# Nanobody variants against PqqA binding protein

Target, PqqA binding protein: MSTPDDAPMPRITRHYRLQWEAVQDCHVLLYPEGMVKLNRSAAEILLRCDGTRTVAAIVAELEQAFDTGGLRSEVEDFLGHARHQRWIDA

Starting nanobody, numbered sequentially along its chain: ELQLVESGGGLVQAGGSLTVSCAASGFIFRNSIMGWSRQAPGKERELVAYIFPPGETYYEDTVKGRFTISRDNAKNTLYLQMNSLKPEDTAMYYCARFRFYSDEAYYWGQGTQVTVSG

Structure prediction before any mutation:
């Protein structure tokens, strides 16, 4: 069981940048060796990975923004992939 | 049990219109990103359109302006209105559930055939 003090607050890895690319018509995550194209929902998750939000807070904001429930498992799955790829620290 | 059942396919003349429907069950439809894929003879399955729970939509360029995706959350039903049909729109049309964080479908129905004759 985790507590608020122990809850991770995901943050995009230092020196990586999330930005809009007009030519690509999508958000991209830029890193020193290249970039990753993101769909809108993935970008919305990463926009909230600023080190100030727990995973629960990110999920709650996204469920409100997308007017839907049941996003916890989708967000956690994405964050797991992002951690593996070192897009985020926590 | 999760089910997606497509209907409304058929034969239509070029320039005509057709609506296909998808009845969904076994999951919370109103929370799901839903969409359509199609597969023409000899081709790979391709995305046609998808729609988010609040109604935002995406369309493949080749159908944009001609096709309209919509949903009725009270009836757990997904629709695709196809106008200005062309022979190249001939395909098996599949109702699908899509991942939130990618443009990938992860579950499909059995499909409904749409055939456009010139």
């Amino acid at each position: 069981m985790s507590t608020p003090d122990d809850a991770p607050m995901p943050r995009i890895t230092r020196h990586y940048r999330l930005q809009w690319e007009a030519v690509q018509d999508c958000h991209v995550l830029l890193y020193p060796e290249g970039m990753v194209k993101l769909n809108r929902s993935a970008a919305e998750i990463l926009l909230r990975c600023d080190g100030t939000r727990t995973v629960a807070a990110i999920v709650a904001e996204l469920e409100q923004a997308f007017d839907t429930g049941g996003l916890r498992s989708e967000v956690e799955d994405f964050l797991g992939h992002a951690r593996h790829q070192r897009w985020i620290d926590a | 049990e999760l089910q997606l059942v497509e209907s409304g396919g058929g034969l239509v003349q070029a320039g005509g219109s057709l609506t296909v429907s998808c009845a969904a069950s076994g999951f919370i439809f109103r929370n799901s990103i839903m969409g359509w894929s199609r597969q023409a003879p000899g081709k790979e399955r391709e995305l046609v359109a998808y729609i988010f729970p609040p109604g935002e939509t995406y369309y493949e360029d080749t159908v944009k302006g001609r096709f309209t995706i919509s949903r009725d959350n009270a009836k757990n039903t997904l629709y695709l209105q196809m106008n200005s049909l062309k022979p190249e729109d001939t395909a098996m049309y599949y109702c699908a559930r899509f991942r939130f964080y990618s443009d990938e479908a992860y579950y499909w129905g059995q499909g409904t055939q749409v055939t456009v004759s010139g």

All structures and binding outcomes here were predicted by computation, and none came from an experiment.

## N to H at position 31 and P to Y at position 54

The first candidate changed N to H at position 31 in CDR1 and P to Y at position 54 in CDR2, and was predicted to bind more weakly than its parent, the starting nanobody. H31 kept a backbone hydrogen bond to target T68, but the side-chain hydrogen bond that N31 had made there gave way to simple packing. Y54 lay against target F66, as the proline had, and added packing and a hydrogen bond with target R40. Elsewhere, binder S102 lost its backbone hydrogen bond to target N39. The losses may have outweighed the gains, though neither mutation could be blamed alone. Both were dropped.

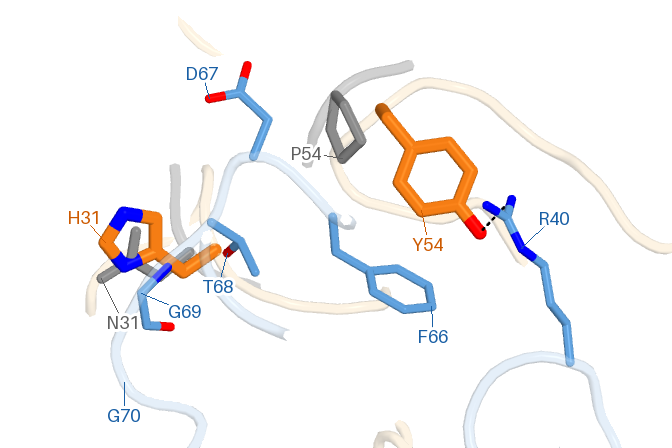
N to H at position 31 and P to Y at position 54, with old side chains in gray, new ones in orange and target residues, including R40, F66 and T68, in blue. The close-ups each come from a single predicted structure, whose polar contacts are dashed; some don't hold up in repeat predictions, and the text doesn't count them.

## N to S at position 31 and F to N at position 100

The calculation strongly disfavored N to S at position 31 combined with F to N at position 100, and the parent stayed. In the parent, F100 of CDR3 had nestled among target S41, I45, F66, L71 and E74, while its backbone hydrogen-bonded to N39, S41 and E74. The candidate could not be placed reliably on the target. A small polar amide was probably a poor substitute for a ring in such hydrophobic surroundings, although the change at position 31 may have contributed.

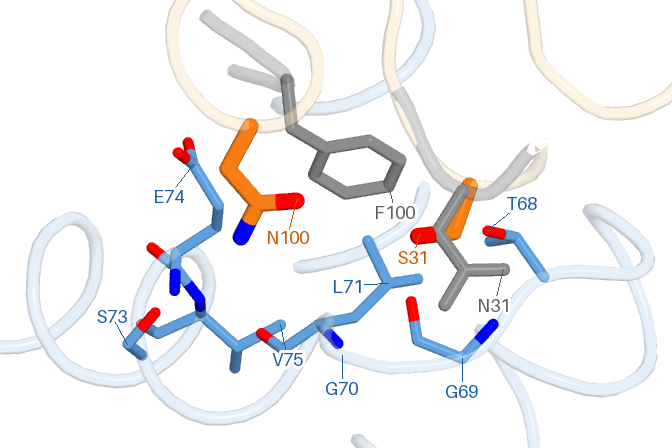
N to S at position 31 and F to N at position 100, laid onto the parent's pose near target T68, G69, L71 and E74.

## F to N at position 100 and Y to F at position 101

Pairing F to N at position 100 with Y to F at position 101 made the modelled interaction much weaker. Binder Y101 had rested against target A42, E74, D77 and F78 and hydrogen-bonded to D77, a bond that a phenylalanine side chain cannot form. No dependable complex emerged to separate the two effects, but suspicion fell on N100, which the previous candidate shared. Neither mutation was kept.

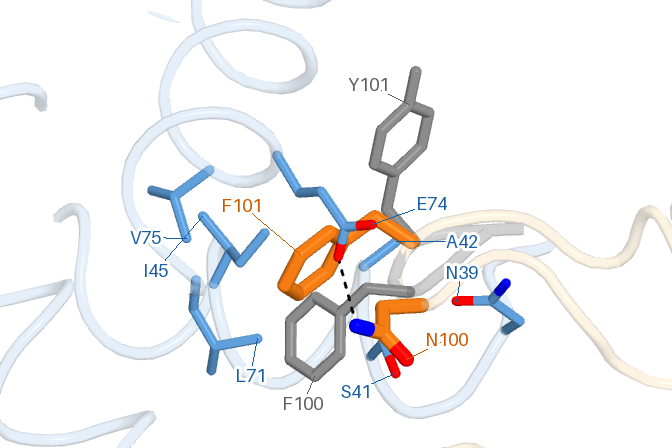
F to N at position 100 and Y to F at position 101, with target S41, A42, I45, L71 and E74.

## F to V at position 100

With only F to V at position 100, the nanobody was predicted to bind far more weakly. Valine preserved hydrophobic character, yet the model settled on no trustworthy binding geometry. Its short, branched side chain presumably could not span the space between target I45, F66 and L71 as the ring had. The parent was retained.

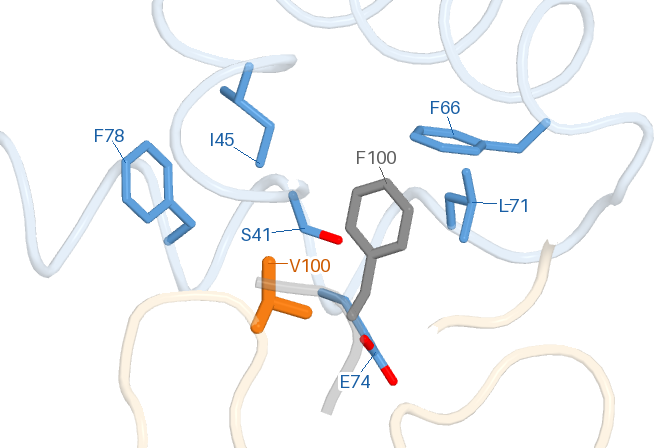
F to V at position 100, shown with target I45, F66, L71 and F78.

## F to L at position 100

F to L at position 100 was also heavily disfavored by the calculation and was discarded. Leucine came closer to phenylalanine in size, but the position of the nanobody was again uncertain. This suggested that the hollow around target I45, F66 and L71 needed the bulk or flat shape of an aromatic ring as well as hydrophobicity.

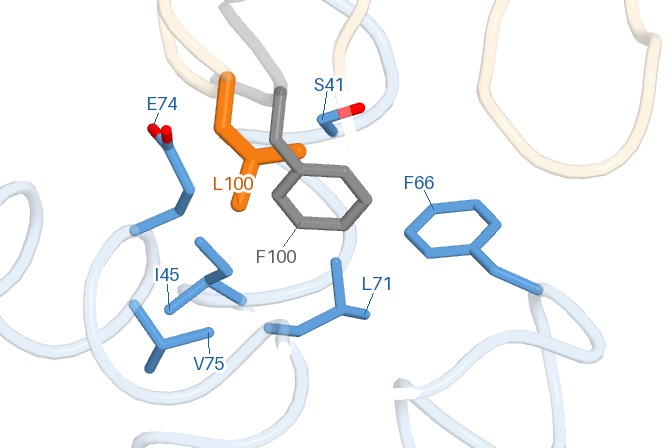
F to L at position 100, among target S41, I45, F66 and L71.

## D to E at position 103

Changing D to E at position 103 left predicted binding about the same. Either acid at this CDR3 position only grazed target N39, so a longer side chain with the same charge probably had little to gain. Binder S102 lost its backbone hydrogen bond to target N39 at no evident cost. The parent kept D103.

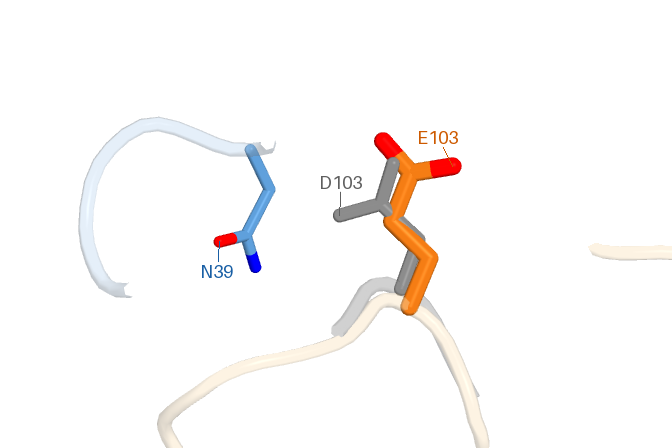
D to E at position 103, beside target N39.

## R to G at position 99

The modelled interaction became far weaker with R to G at position 99, and the mutation was rejected. Binder R99 had formed a salt bridge with target E74, whereas the glycine candidate had no well-defined bound arrangement. Losing the charge pair was one plausible cause. Glycine may also have loosened the stretch of CDR3 that presented F100 and Y101.

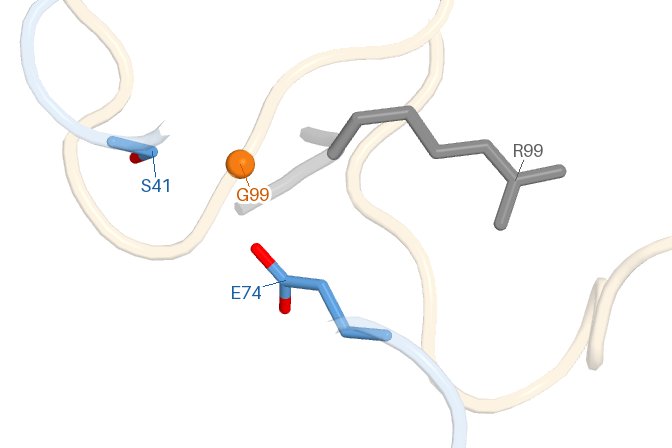
R to G at position 99, with target S41 and E74.

## F to Y at position 52

A candidate with F to Y at position 52 was predicted to bind much more tightly and became the new parent. Both rings at this CDR2 position leaned against target F66, so the contacts did not explain the size of the gain. Tyrosine added a hydroxyl while preserving the ring, which may have suited the polar stretch of target N39, R40 and S41 nearby.

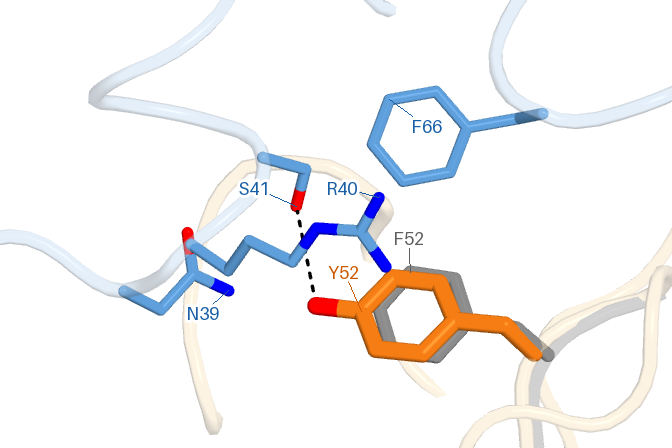
F to Y at position 52, near target N39, R40, S41 and F66.

## P to N at position 54

The calculation favored P to N at position 54, and the mutation was carried forward with Y52. Asparagine kept the contact with target F66, hydrogen-bonded to the backbone of target A65 and made a main-chain hydrogen bond with the backbone of F66. Proline lacks a backbone NH and restricts loop shape, so its removal may have permitted this pairing. Tyrosine here had not formed these bonds, which hinted that asparagine itself mattered. Binder Y52 also gained contact with target S41, while binder E56 stopped packing against target R40.

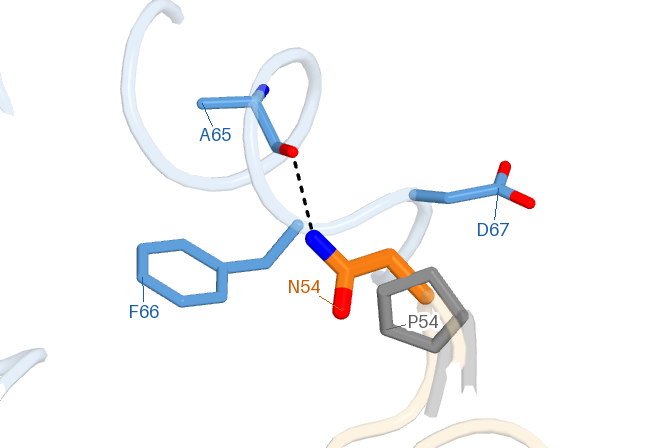
P to N at position 54, alongside target A65, F66 and D67.

## M to I at position 34

M to I at position 34 made no appreciable difference to the modelled interaction. Neither side chain at this CDR1 position was in lasting contact with the target, and the nanobody apparently tolerated one hydrophobic residue in place of another. M34 stayed.

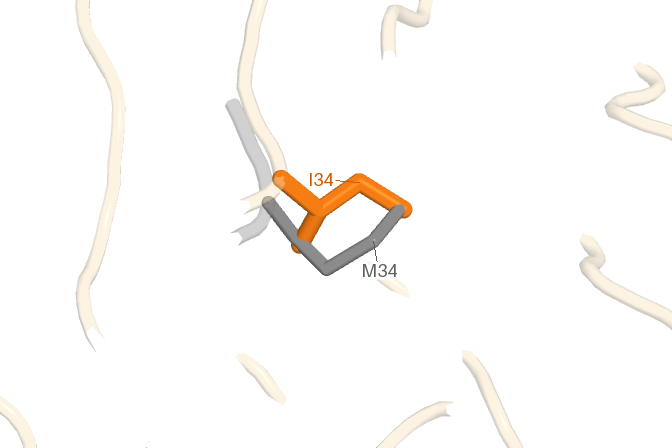
M to I at position 34, with no target residue close enough to be drawn.

## S to A at position 32

The calculation was similarly indifferent to S to A at position 32. Neither serine nor alanine engaged the target consistently, so removing this CDR1 hydroxyl seemed to cost the interface nothing. The parent was unchanged.

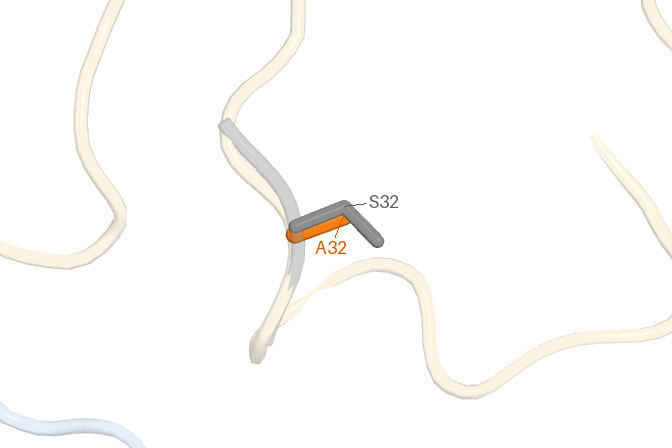
S to A at position 32, with no target residue within drawing range.

## Y to A at position 101 and D to Y at position 103

Together, Y to A at position 101 and D to Y at position 103 sharply weakened the modelled interaction. A101 still touched target F78 and made a backbone hydrogen bond to target N39, but gave up the packing against A42, E74 and D77 and the hydrogen bond to D77. Y103 settled against target N39, which the aspartate had only brushed. Loss of the ring at position 101 seemed the likelier cause, though this candidate did not isolate it. Both mutations were set aside.

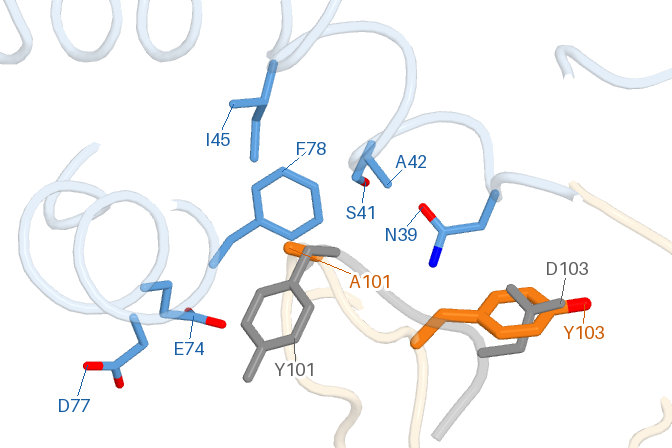
Y to A at position 101 and D to Y at position 103, with target N39, A42, E74, D77 and F78.

## Y to V at position 50

After Y to V at position 50, the nanobody was predicted to bind much more weakly, so Y50 was retained. This CDR2 tyrosine had made only glancing contact with target N39, and valine made none that persisted. So small a change in contacts did not account for the outcome. The large ring may have supported neighboring binder side chains or loops.

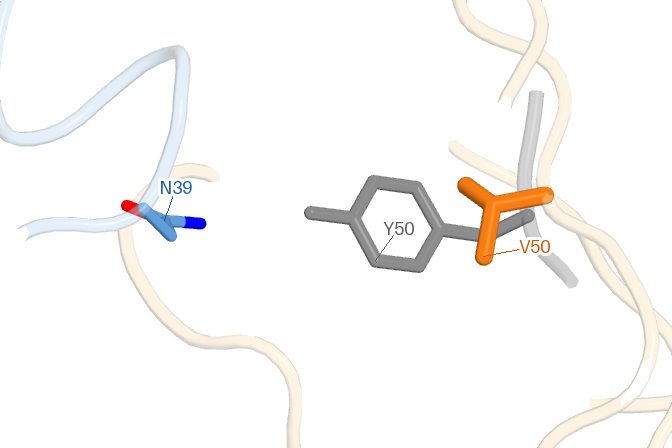
Y to V at position 50, near target N39.

## Y to E at position 52

Y to E at position 52 was strongly disfavored by the calculation. In the current parent, Y52 lay against target R40, S41 and F66 and hydrogen-bonded to S41. With glutamate, no reliable complex was obtained. Any attraction to target R40 apparently could not replace an aromatic ring that fitted against F66 and carried a hydroxyl to S41. Tyrosine remained.

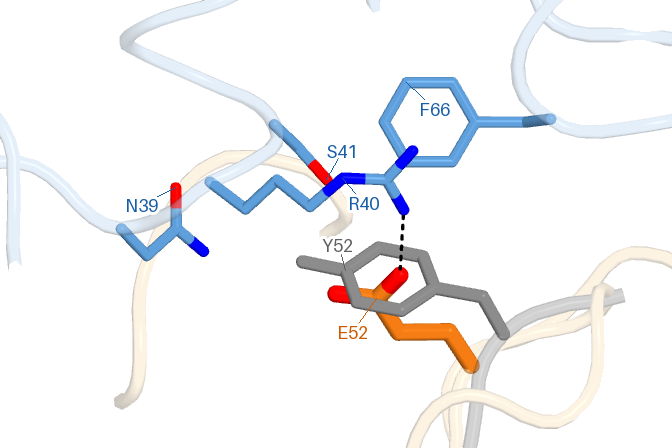
Y to E at position 52, shown with target N39, R40, S41 and F66.

## I to V at position 33 and P to Q at position 53

The modelled interaction grew stronger with I to V at position 33 and P to Q at position 53, and this candidate became the parent. Position 33 had no sustained target contact before or after, and Q53 rested against target T68 as the proline had. The differences lay elsewhere: binder Y50 and Y52 gained hydrogen bonds to target N39, and Y52 also bonded to the backbone of target R40. Binder N31 lost its backbone hydrogen bond to target T68. A smaller residue at position 33, a freer backbone at position 53, or both may have let the tyrosines seat better.

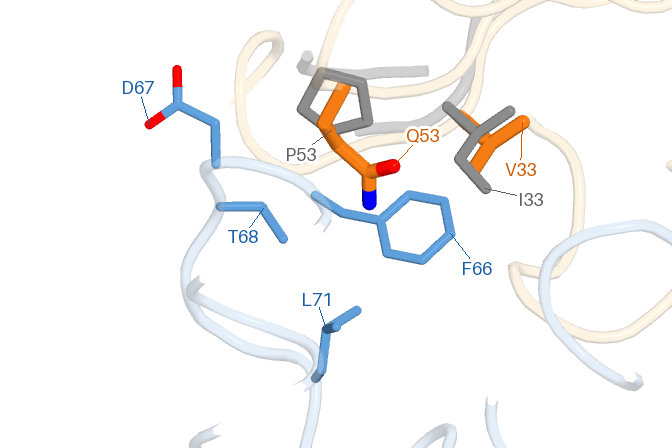
I to V at position 33 and P to Q at position 53, with target F66, D67, T68 and L71.

## Y to I at position 101

Predicted binding was far weaker with Y to I at position 101, which was not adopted. Isoleucine still met target E74 and F78, but lost the tyrosine's contacts with target A42, D77 and H81, including the hydrogen bond to D77. The hydrogen bonds just gained by binder Y50 and Y52 also disappeared. New bonds from the I101 backbone to target N39 and E74, and from binder D103 to N39, did not compensate. As with alanine, the likely problem was that an aliphatic group lacked both the reach and the polar tip of tyrosine.

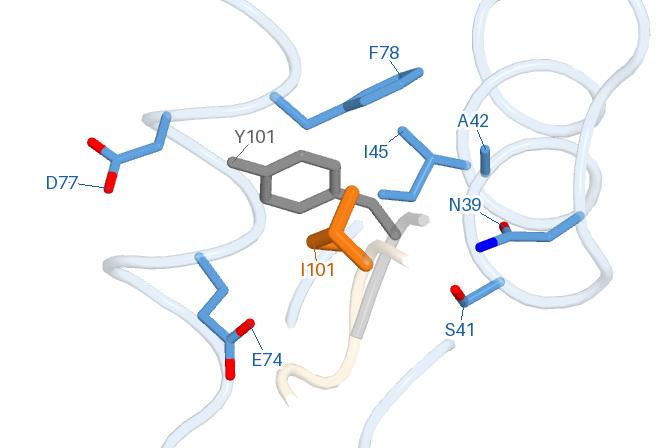
Y to I at position 101, beside target A42, E74, D77 and F78.

## F to S at position 100

The calculation disfavored F to S at position 100 by a wide margin, and the parent stood. Serine preserved the backbone hydrogen bonds to target N39, S41 and E74 and added a side-chain bond to E74. However, the packing provided by the ring was gone, as were the hydrogen bonds from binder Y50 to target N39 and from binder Y52 to target S41. Consistent with the other replacements here, polar bonds seemed unable to make up for an unfilled hydrophobic hollow.

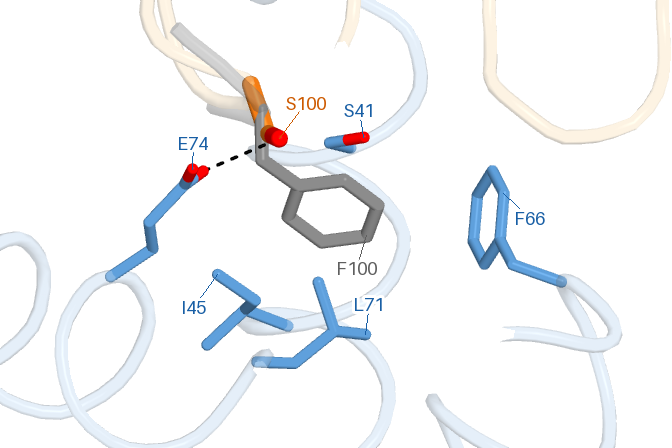
F to S at position 100, among target S41, I45, F66, L71 and E74.

## E to Y at position 56

With E to Y at position 56, the nanobody was predicted to bind about as tightly as the parent. The CDR2 glutamate had formed a salt bridge with target R40, whereas tyrosine lay against that arginine. The two ways of engaging it appeared to be of similar value, and E56 was kept.

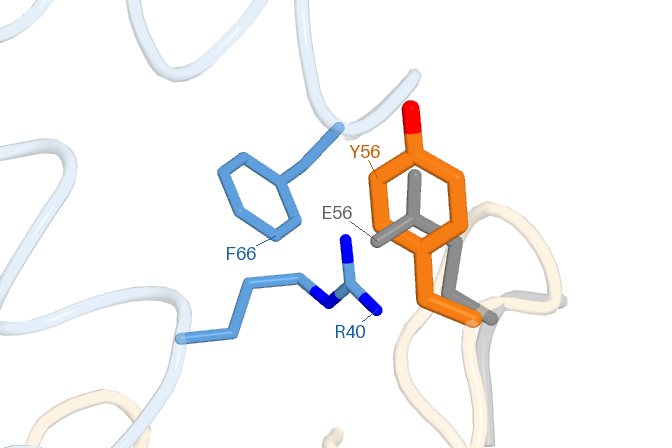
E to Y at position 56, with target R40 and F66.

## The final design

The best design overall combined I to V at position 33, F to Y at position 52, P to Q at position 53 and P to N at position 54. It was predicted to bind far more tightly than the starting nanobody, and its interface was modelled with confidence.

Final sequence: ELQLVESGGGLVQAGGSLTVSCAASGFIFRNSVMGWSRQAPGKERELVAYIYQNGETYYEDTVKGRFTISRDNAKNTLYLQMNSLKPEDTAMYYCARFRFYSDEAYYWGQGTQVTVSG

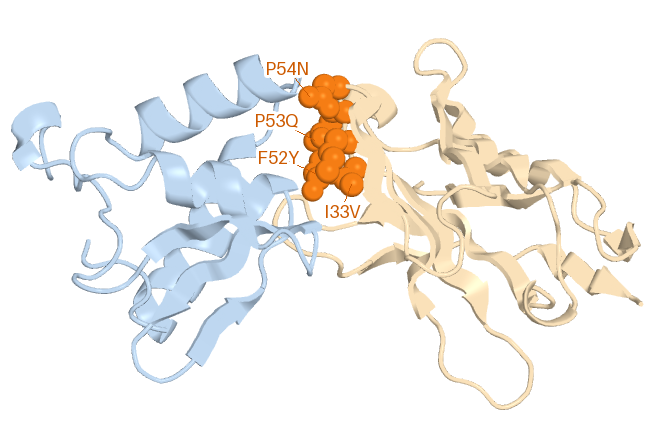
The whole final complex, with the target in pale blue, the binder in pale orange and the side chains that differ from the start as orange spheres.

## What the predictions favored against this target

The predictions favored an aromatic pair in CDR3. Binder F100 filled the hydrophobic hollow formed by target I45, F66 and L71, while binder Y101 lay along the target helix bearing E74, D77, F78 and H81 and hydrogen-bonded to D77.

In CDR2, they favored tyrosines at positions 50 and 52, which offered hydrogen bonds to the target's N39 to S41 stretch, with Y52 also meeting F66. Asparagine at position 54 suited the target backbone at A65 and F66. Binder V33 and Q53 were supported only as a pair.

Around this core, binder N31 hydrogen-bonded to target T68 and G69 but was never varied alone, and a salt bridge from framework K64 to target D25 went untested. Position 56 accepted glutamate or tyrosine opposite target R40, and positions 32, 34 and 103 tolerated conservative changes.

The calculations argued against glycine in place of binder R99, even though its salt bridge was not among the final contacts. Most consistently, they argued against trading the rings at positions 50, 52, 100 and 101 for smaller aliphatic, polar or charged side chains.